A binder for this Hpt domain-containing protein has to cover a helical surface on which nonpolar side chains lie among charged ones. Burying the leucines and isoleucines is favorable, but the neighboring arginines and acidic residues are costly to strip of water unless they receive partners in return. The starting point is a helical minibinder of 80 residues.

Target sequence: MASDALEDRIRQIRLRLEGRLGDLIANLDAALASAPADAAPEGAFDLYTRLHNVSGSAGPVGLPEVGDAARALEELLTPWLKGGPALDGWREAFDGLKAAVAAGSR

Starting binder sequence: MRKRFERRRKRLKKTLEKFARKLPHHIETNPEIRDLYEAIRDFLKFIKKLAEKGKPDYKKFLKLLKKREKNLKDIIKRPP

Predicted structure:
């Protein structure tokens, strides 16, 4: 049926997204660990963009918790777009994203 | 149900066209966004043919049409 074919294609998109989340998390972890106290880390714009795309696409492909957690972190990383530091609370939000990704991969 | 189905099908088609117009760079460079766009595009082509040839499962397809319209609108609202 057409509805089954659409759902199968979306499931394939979900699996590919899941395959890339580990790299994103590793790169965010390194960037947040090395960031200056008053500035964005190197590569911040690319990382923000990747996180932004996850926050928008994860829910539609069947990972709503990942999407919500990515959005929560993204909101706290908005200063990176202008060279500023992450907002307070980013550590808890990032922990939430890691947890959502780990739960989704099971 | 045919009238609601056609209204929703046309709305999703318009939303998909807007999505492509607003986010062409994302479709070209983001595999998840591109594949989602193509999946919905192909779905719309198929259900249009199905509706021309017979009586589709309007209730099931209405549910999918609404869901995917919302998905696309939510992505459009978030600037790159």
């Amino acid at each position: 049926m057409a509805s089954d074919a659409l759902e199968d294609r979306i499931r394939q998109i979900r699996l590919r997204l899941e395959g890339r989340l580990g790299d994103l998390i590793a790169n965010l972890d390194a960037a947040l660990a090395s960031a200056p106290a008053d500035a964005a880390p190197e590569g911040a714009f690319d990382l923000y963009t990747r996180l932004h795309n996850v926050s928008g696409s994860a829910g539609p492909v069947g990972l709503p918790e990942v999407g919500d957690a990515a959005r929560a972190l993204e909101e706290l990383l908005t200063p990176w777009l202008k060279g500023g530091p992450a907002l307070d609370g980013w550590r808890e939000a990032f922990d939430g994203l890691k947890a959502a990704v780990a739960a989704g991969s099971r | 149900m045919r009238k609601r189905f056609e209204r929703r099908r046309k709305r999703l088609k318009k939303t998909l066209e807007k999505f492509a117009r607003k986010l062409p760079h994302h479709i070209e460079t983001n595999p998840e966004i591109r594949d989602l766009y193509e999946a919905i595009r192909d779905f719309l082509k198929f259900i249009k043919k199905l509706a021309e040839k017979g009586k589709p499962d309007y209730k099931k397809f209405l549910k999918l049409l609404k869901k995917r319209e919302k998905n696309l609108k939510d992505i459009i609202k978030r600037p790159p």

All structures and outcomes here are computed, so each verdict reflects a modelled interface and not a laboratory measurement.

In the starting model, the binder's helix 3 runs along target L6, R9, I13, R16, L17 and R20. Its helix 4 reaches from target A2 and S3, past E7 and I10, to the loop residue P60. Each candidate is made from the best design so far and compared with it.

The first candidate changes E to H at position 32 and is a far poorer predicted binder. Binder E32, in helix 3, lies against target I13 and L17 while its carboxylate forms a salt bridge with target R20. With histidine there, the model finds no reliable placement for the binder. A mostly neutral ring probably cannot replace a side chain that offers both a flexible carbon stem and a negative tip. E32 stays.

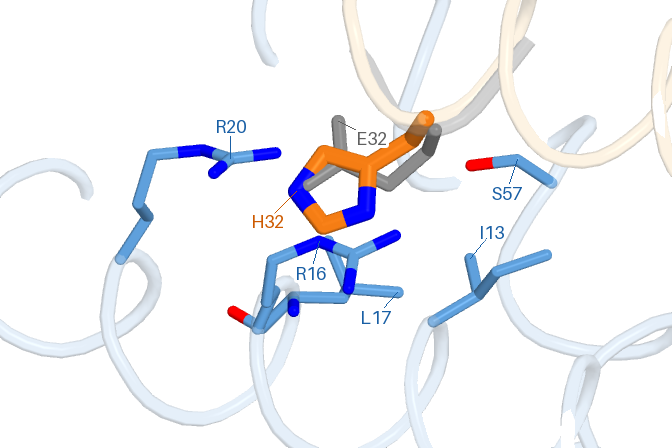
E to H at position 32, laid onto the earlier pose near target I13, R16, L17, R20 and S57, with the old side chain gray, the new one orange and target residues blue. Only one of the repeated predictions is pictured each time, with dashes for its possible hydrogen bonds; the text goes by what most predictions agree on, which may be fewer bonds.

Changing F to D at position 61 gives a better predicted binder. The phenylalanine in helix 4 rests on target A2 and S3, whereas the aspartate makes a hydrogen bond to S3. Elsewhere, binder D57 gains contact with target M1, and binder L64 with target L6. A small polar group seems to suit this end of the target helix better than an aromatic ring does. This candidate becomes the best design so far.

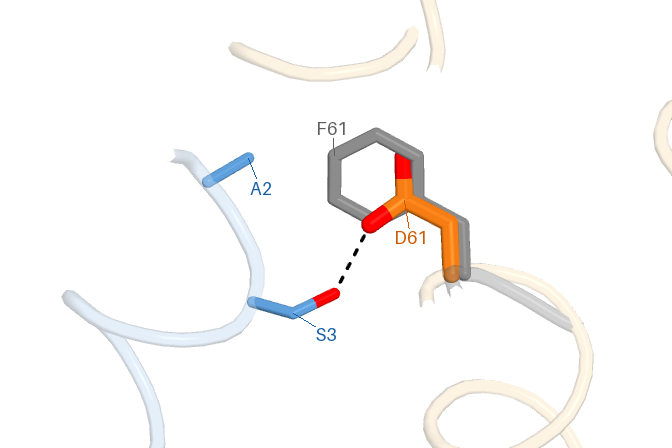
F to D at position 61 beside target A2 and S3, with the old binder laid onto the new pose.

With E to K at position 69, predicted binding is essentially unchanged. Neither side chain at this helix 4 position keeps contact with the target, which probably explains why even a charge reversal passes unnoticed. The mutation is not carried forward.

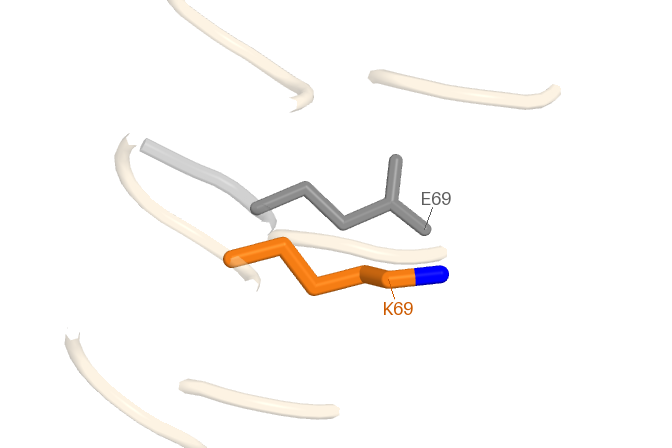
E to K at position 69, with no target residue close enough to draw.

The next candidate combines Y to E at position 58 with I to A at position 75, and it is a much poorer predicted binder. Both lie in helix 4, where Y58 has no lasting contact with the target and I75 rests against target P60. The double mutant cannot be docked with confidence. Lost nonpolar contact at P60 is a plausible cause, but this candidate alone cannot apportion the blame. Both mutations are dropped.

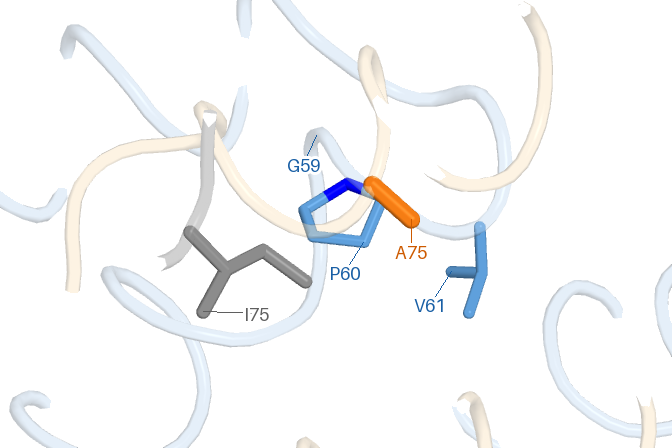
I to A at position 75, laid onto the earlier pose near target G59, P60 and V61.

Made alone, I to A at position 75 also yields a far poorer predicted binder. The alanine no longer holds contact with target P60, and the binder adopts a different pose. In this design, shortening the side chain is therefore enough to cause a large loss, presumably because the isoleucine helps secure this end of helix 4. I75 is retained.

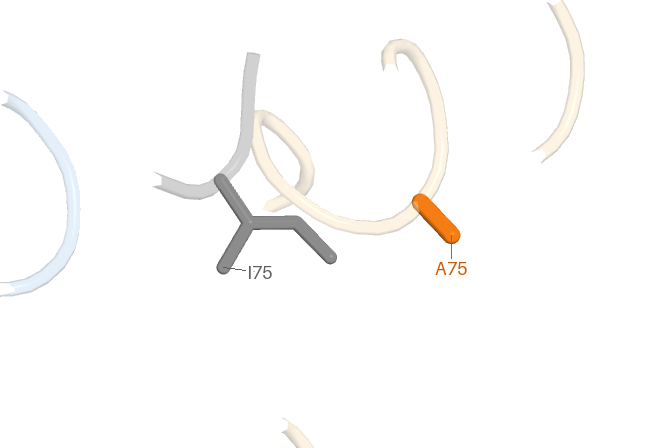
I to A at position 75, with the old binder laid onto the new pose and no target residue within drawing range.

A candidate with N to T at position 71 is a better predicted binder. Both residues touch target P60 from helix 4, but threonine offers a methyl group, which may match the nonpolar proline ring better than an amide does. A close approach between the positive charges of binder R78 and target R71 also disappears, although it recurs in later modelling and is an uncertain explanation. T71 joins D61 in the best design so far.

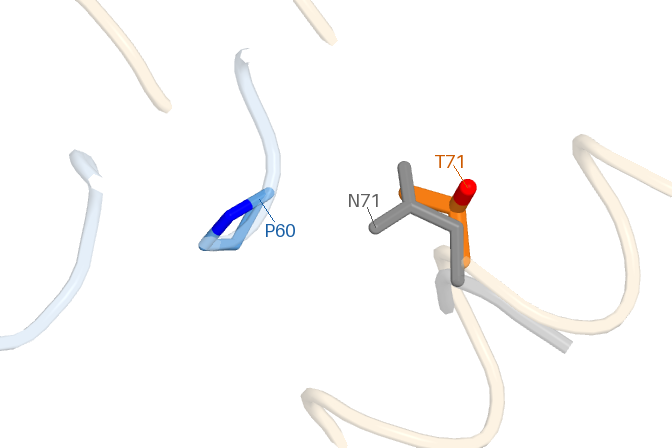
N to T at position 71 beside target P60.

The same exchange in the loop before helix 3, N to T at position 30, makes a far poorer predicted binder. Binder N30 touches target N53 and forms a hydrogen bond to its backbone. Threonine keeps the touch but loses the bond, and the pose shifts. The reach and geometry of the amide appear to matter here, so N30 stays.

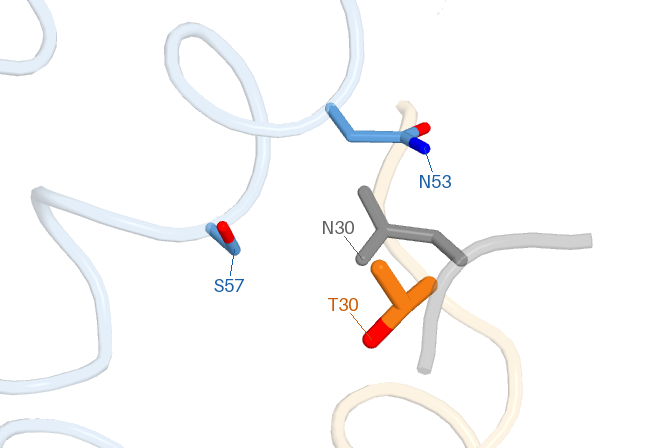
N to T at position 30 near target N53 and S57.

Two mutations come together next, P to E at position 31 and L to T at position 64, and the result is a better predicted binder. At the start of helix 3, P31 only grazes target N53, whereas E31 forms a salt bridge with target R20, alongside binder E32. In helix 4, L64 lies against target S3, L6 and E7, while T64 confines itself to S3 and makes a hydrogen bond to it. Either new polar interaction could account for the gain, and this comparison does not separate them. Both mutations enter the best design so far.

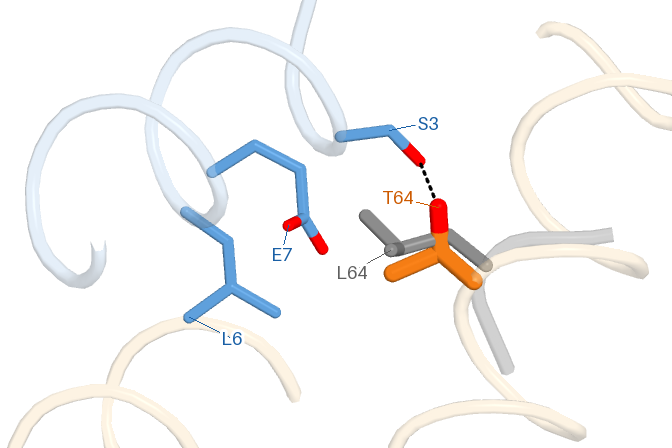
L to T at position 64 near target S3, L6 and E7.

Replacing E with N at position 38 leaves an equivalent predicted binder. Either side chain on helix 3 merely brushes target R9, so removing the charge apparently costs little. Binder E32 picks up a contact with target S57, without evident benefit. The design keeps E38.

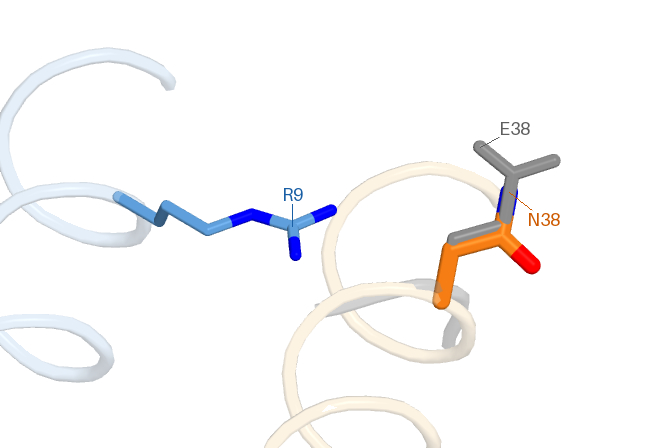
E to N at position 38 near target R9.

The reversal of T to L at position 64 produces a poorer predicted binder. Leucine regains its contacts with target L6 and E7 but gives up the hydrogen bond to S3. Because binder E31 is still present, this comparison shows that threonine makes a contribution of its own. A well-placed hydroxyl seems to be worth more here than broader nonpolar contact, and T64 remains.

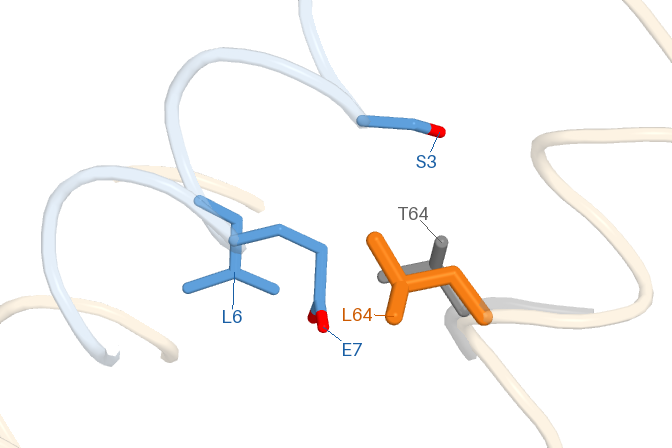
T to L at position 64 near target S3, L6 and E7.

For I to M at position 76, predicted binding is about the same. Although this helix 4 residue is next to binder I75, neither isoleucine nor methionine engages the target steadily. The exchange of one nonpolar side chain for another is tolerated but not adopted.

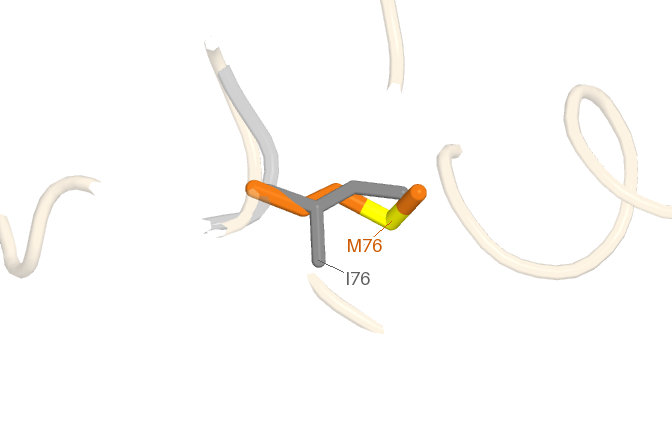
I to M at position 76, with no target residue near enough to show.

A far poorer predicted binder results from F to T at position 43. Binder F43 extends from helix 3 to cover target A2 and L6, and with threonine the model no longer settles on a trustworthy pose. The short, partly polar side chain probably cannot fill the space left by the ring. Unlike the phenylalanine once at position 61, this one covers a leucine, and it stays.

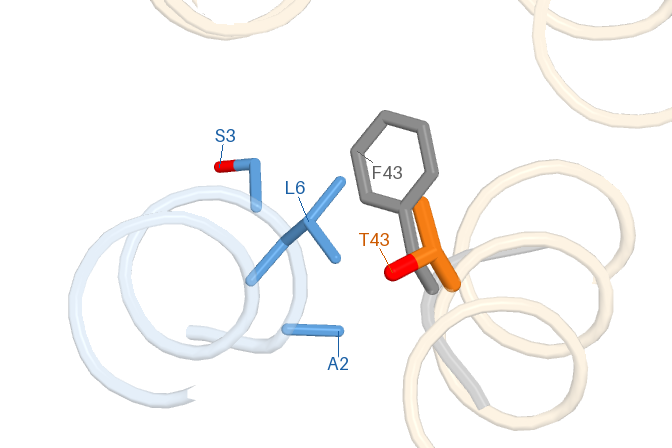
F to T at position 43, laid onto the earlier pose near target A2, S3 and L6.

The candidate with I to Y at position 40 is a poorer predicted binder. Binder I40, in helix 3, lightly touches target L6, and tyrosine makes only glancing contact with L6 and I10. Meanwhile, binder T71 loses its contact with target P60. The larger ring may disturb how the binder's helices sit without adding useful packing. I40 is kept.

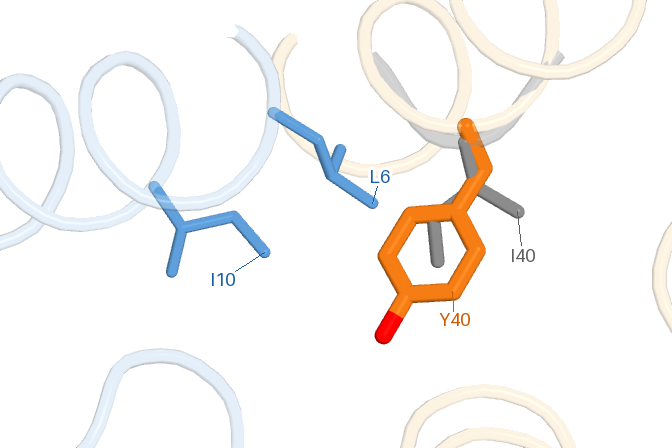
I to Y at position 40 near target L6 and I10.

Changing D to E at position 35 gives neither a better nor a poorer predicted binder. Both acids on helix 3 lie against target I13 and form a salt bridge with target R16. The flexible arginine can presumably accommodate the extra methylene group. D35 remains in place.

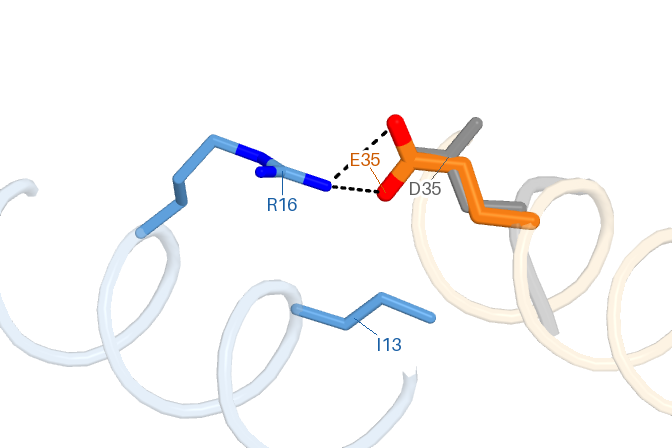
D to E at position 35 near target I13 and R16.

Pairing H to K at position 25 with Y to E at position 58 gives a much poorer predicted binder. Neither position, in helix 2 and helix 4 respectively, has steady target contact before or after, yet the pose moves. Binder F43 loses target A2, and binder K60 loses target S3 and its salt bridge with D4. Binder R68 gains target L6 and a salt bridge with D4, and binder R78 reaches target G59.

Direct contacts at the mutated positions do not explain this result. An effect on the binder's own fold is possible, but neither mutation has been tried alone, and both are discarded.

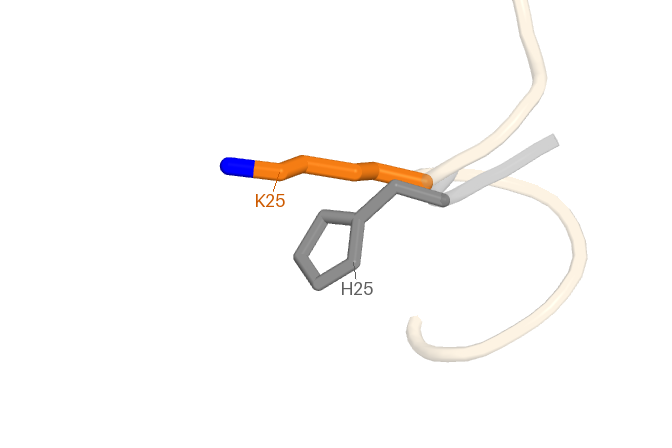
H to K at position 25, with no target residue close enough to draw.

A candidate carrying I to A at position 75 and P to N at position 79 is a comparable predicted binder. This time A75 keeps contact with target P60. In the binder's terminal loop, P79 has no steady partner, whereas N79 touches target G56 and forms a hydrogen bond to its backbone. Binder R78 also gains a hydrogen bond involving backbone with target R71.

These new contacts may offset the smaller side chain at position 75. However, the design has also changed at positions 31, 64 and 71 since alanine was last tried, so the tolerance cannot be credited to N79 alone. Neither mutation is carried forward.

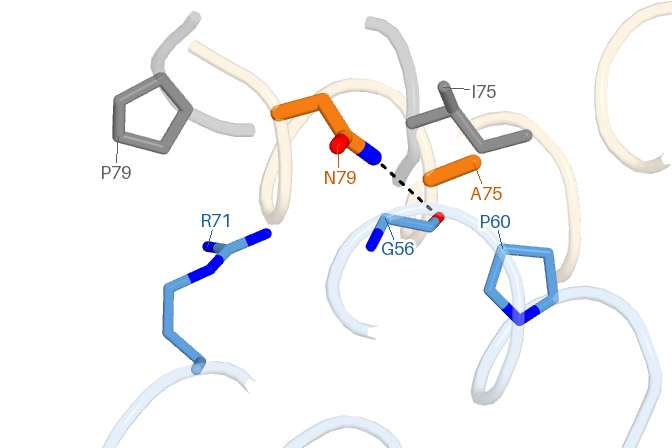
I to A at position 75 and P to N at position 79 near target G56, P60 and R71.

The best design overall carries P to E at position 31, F to D at position 61, L to T at position 64 and N to T at position 71. It is a far better predicted binder than the starting design, and its interface is modelled with confidence.

Final binder sequence: MRKRFERRRKRLKKTLEKFARKLPHHIETNEEIRDLYEAIRDFLKFIKKLAEKGKPDYKKDLKTLKKREKTLKDIIKRPP

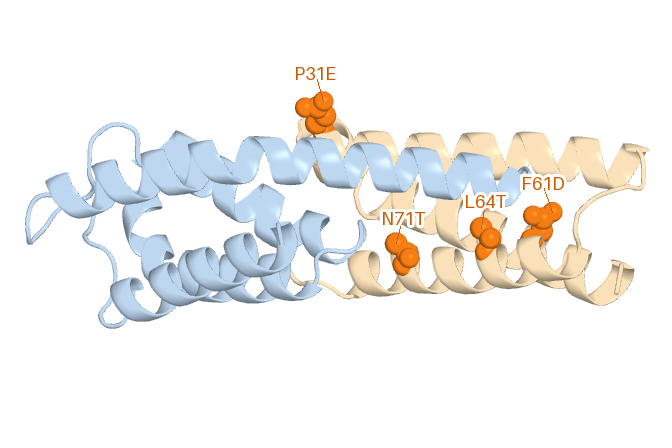
The whole final complex, with the target pale blue, the binder pale orange and the side chains that differ from the start as orange spheres.

For this target, the predictions favor acidic side chains facing the arginines: binder E32 and E31 at target R20, and either D or E at position 35 at target R16. They favor small hydrogen-bonding residues, D61 and T64, at target S3, and the amide of N30 at the backbone of target N53. Nonpolar contact is preferred where binder F43 covers target A2 and L6, and where T71 and I75 meet target P60. The final model also pairs binder D42 with target R9, K60 with D4, and K67 and R68 with E7, though no mutation tests these positions.

The predictions argue against replacing E32 with histidine, exchanging N30 or F43 for threonine, placing large nonpolar residues at positions 61 and 64, or putting tyrosine at position 40. Shortening I75 is risky unless other changes support it. Positions 38, 69 and 76 tolerate the substitutions tried, but the loss with K25 and E58 together warns that residues outside the interface can still affect the modelled pose.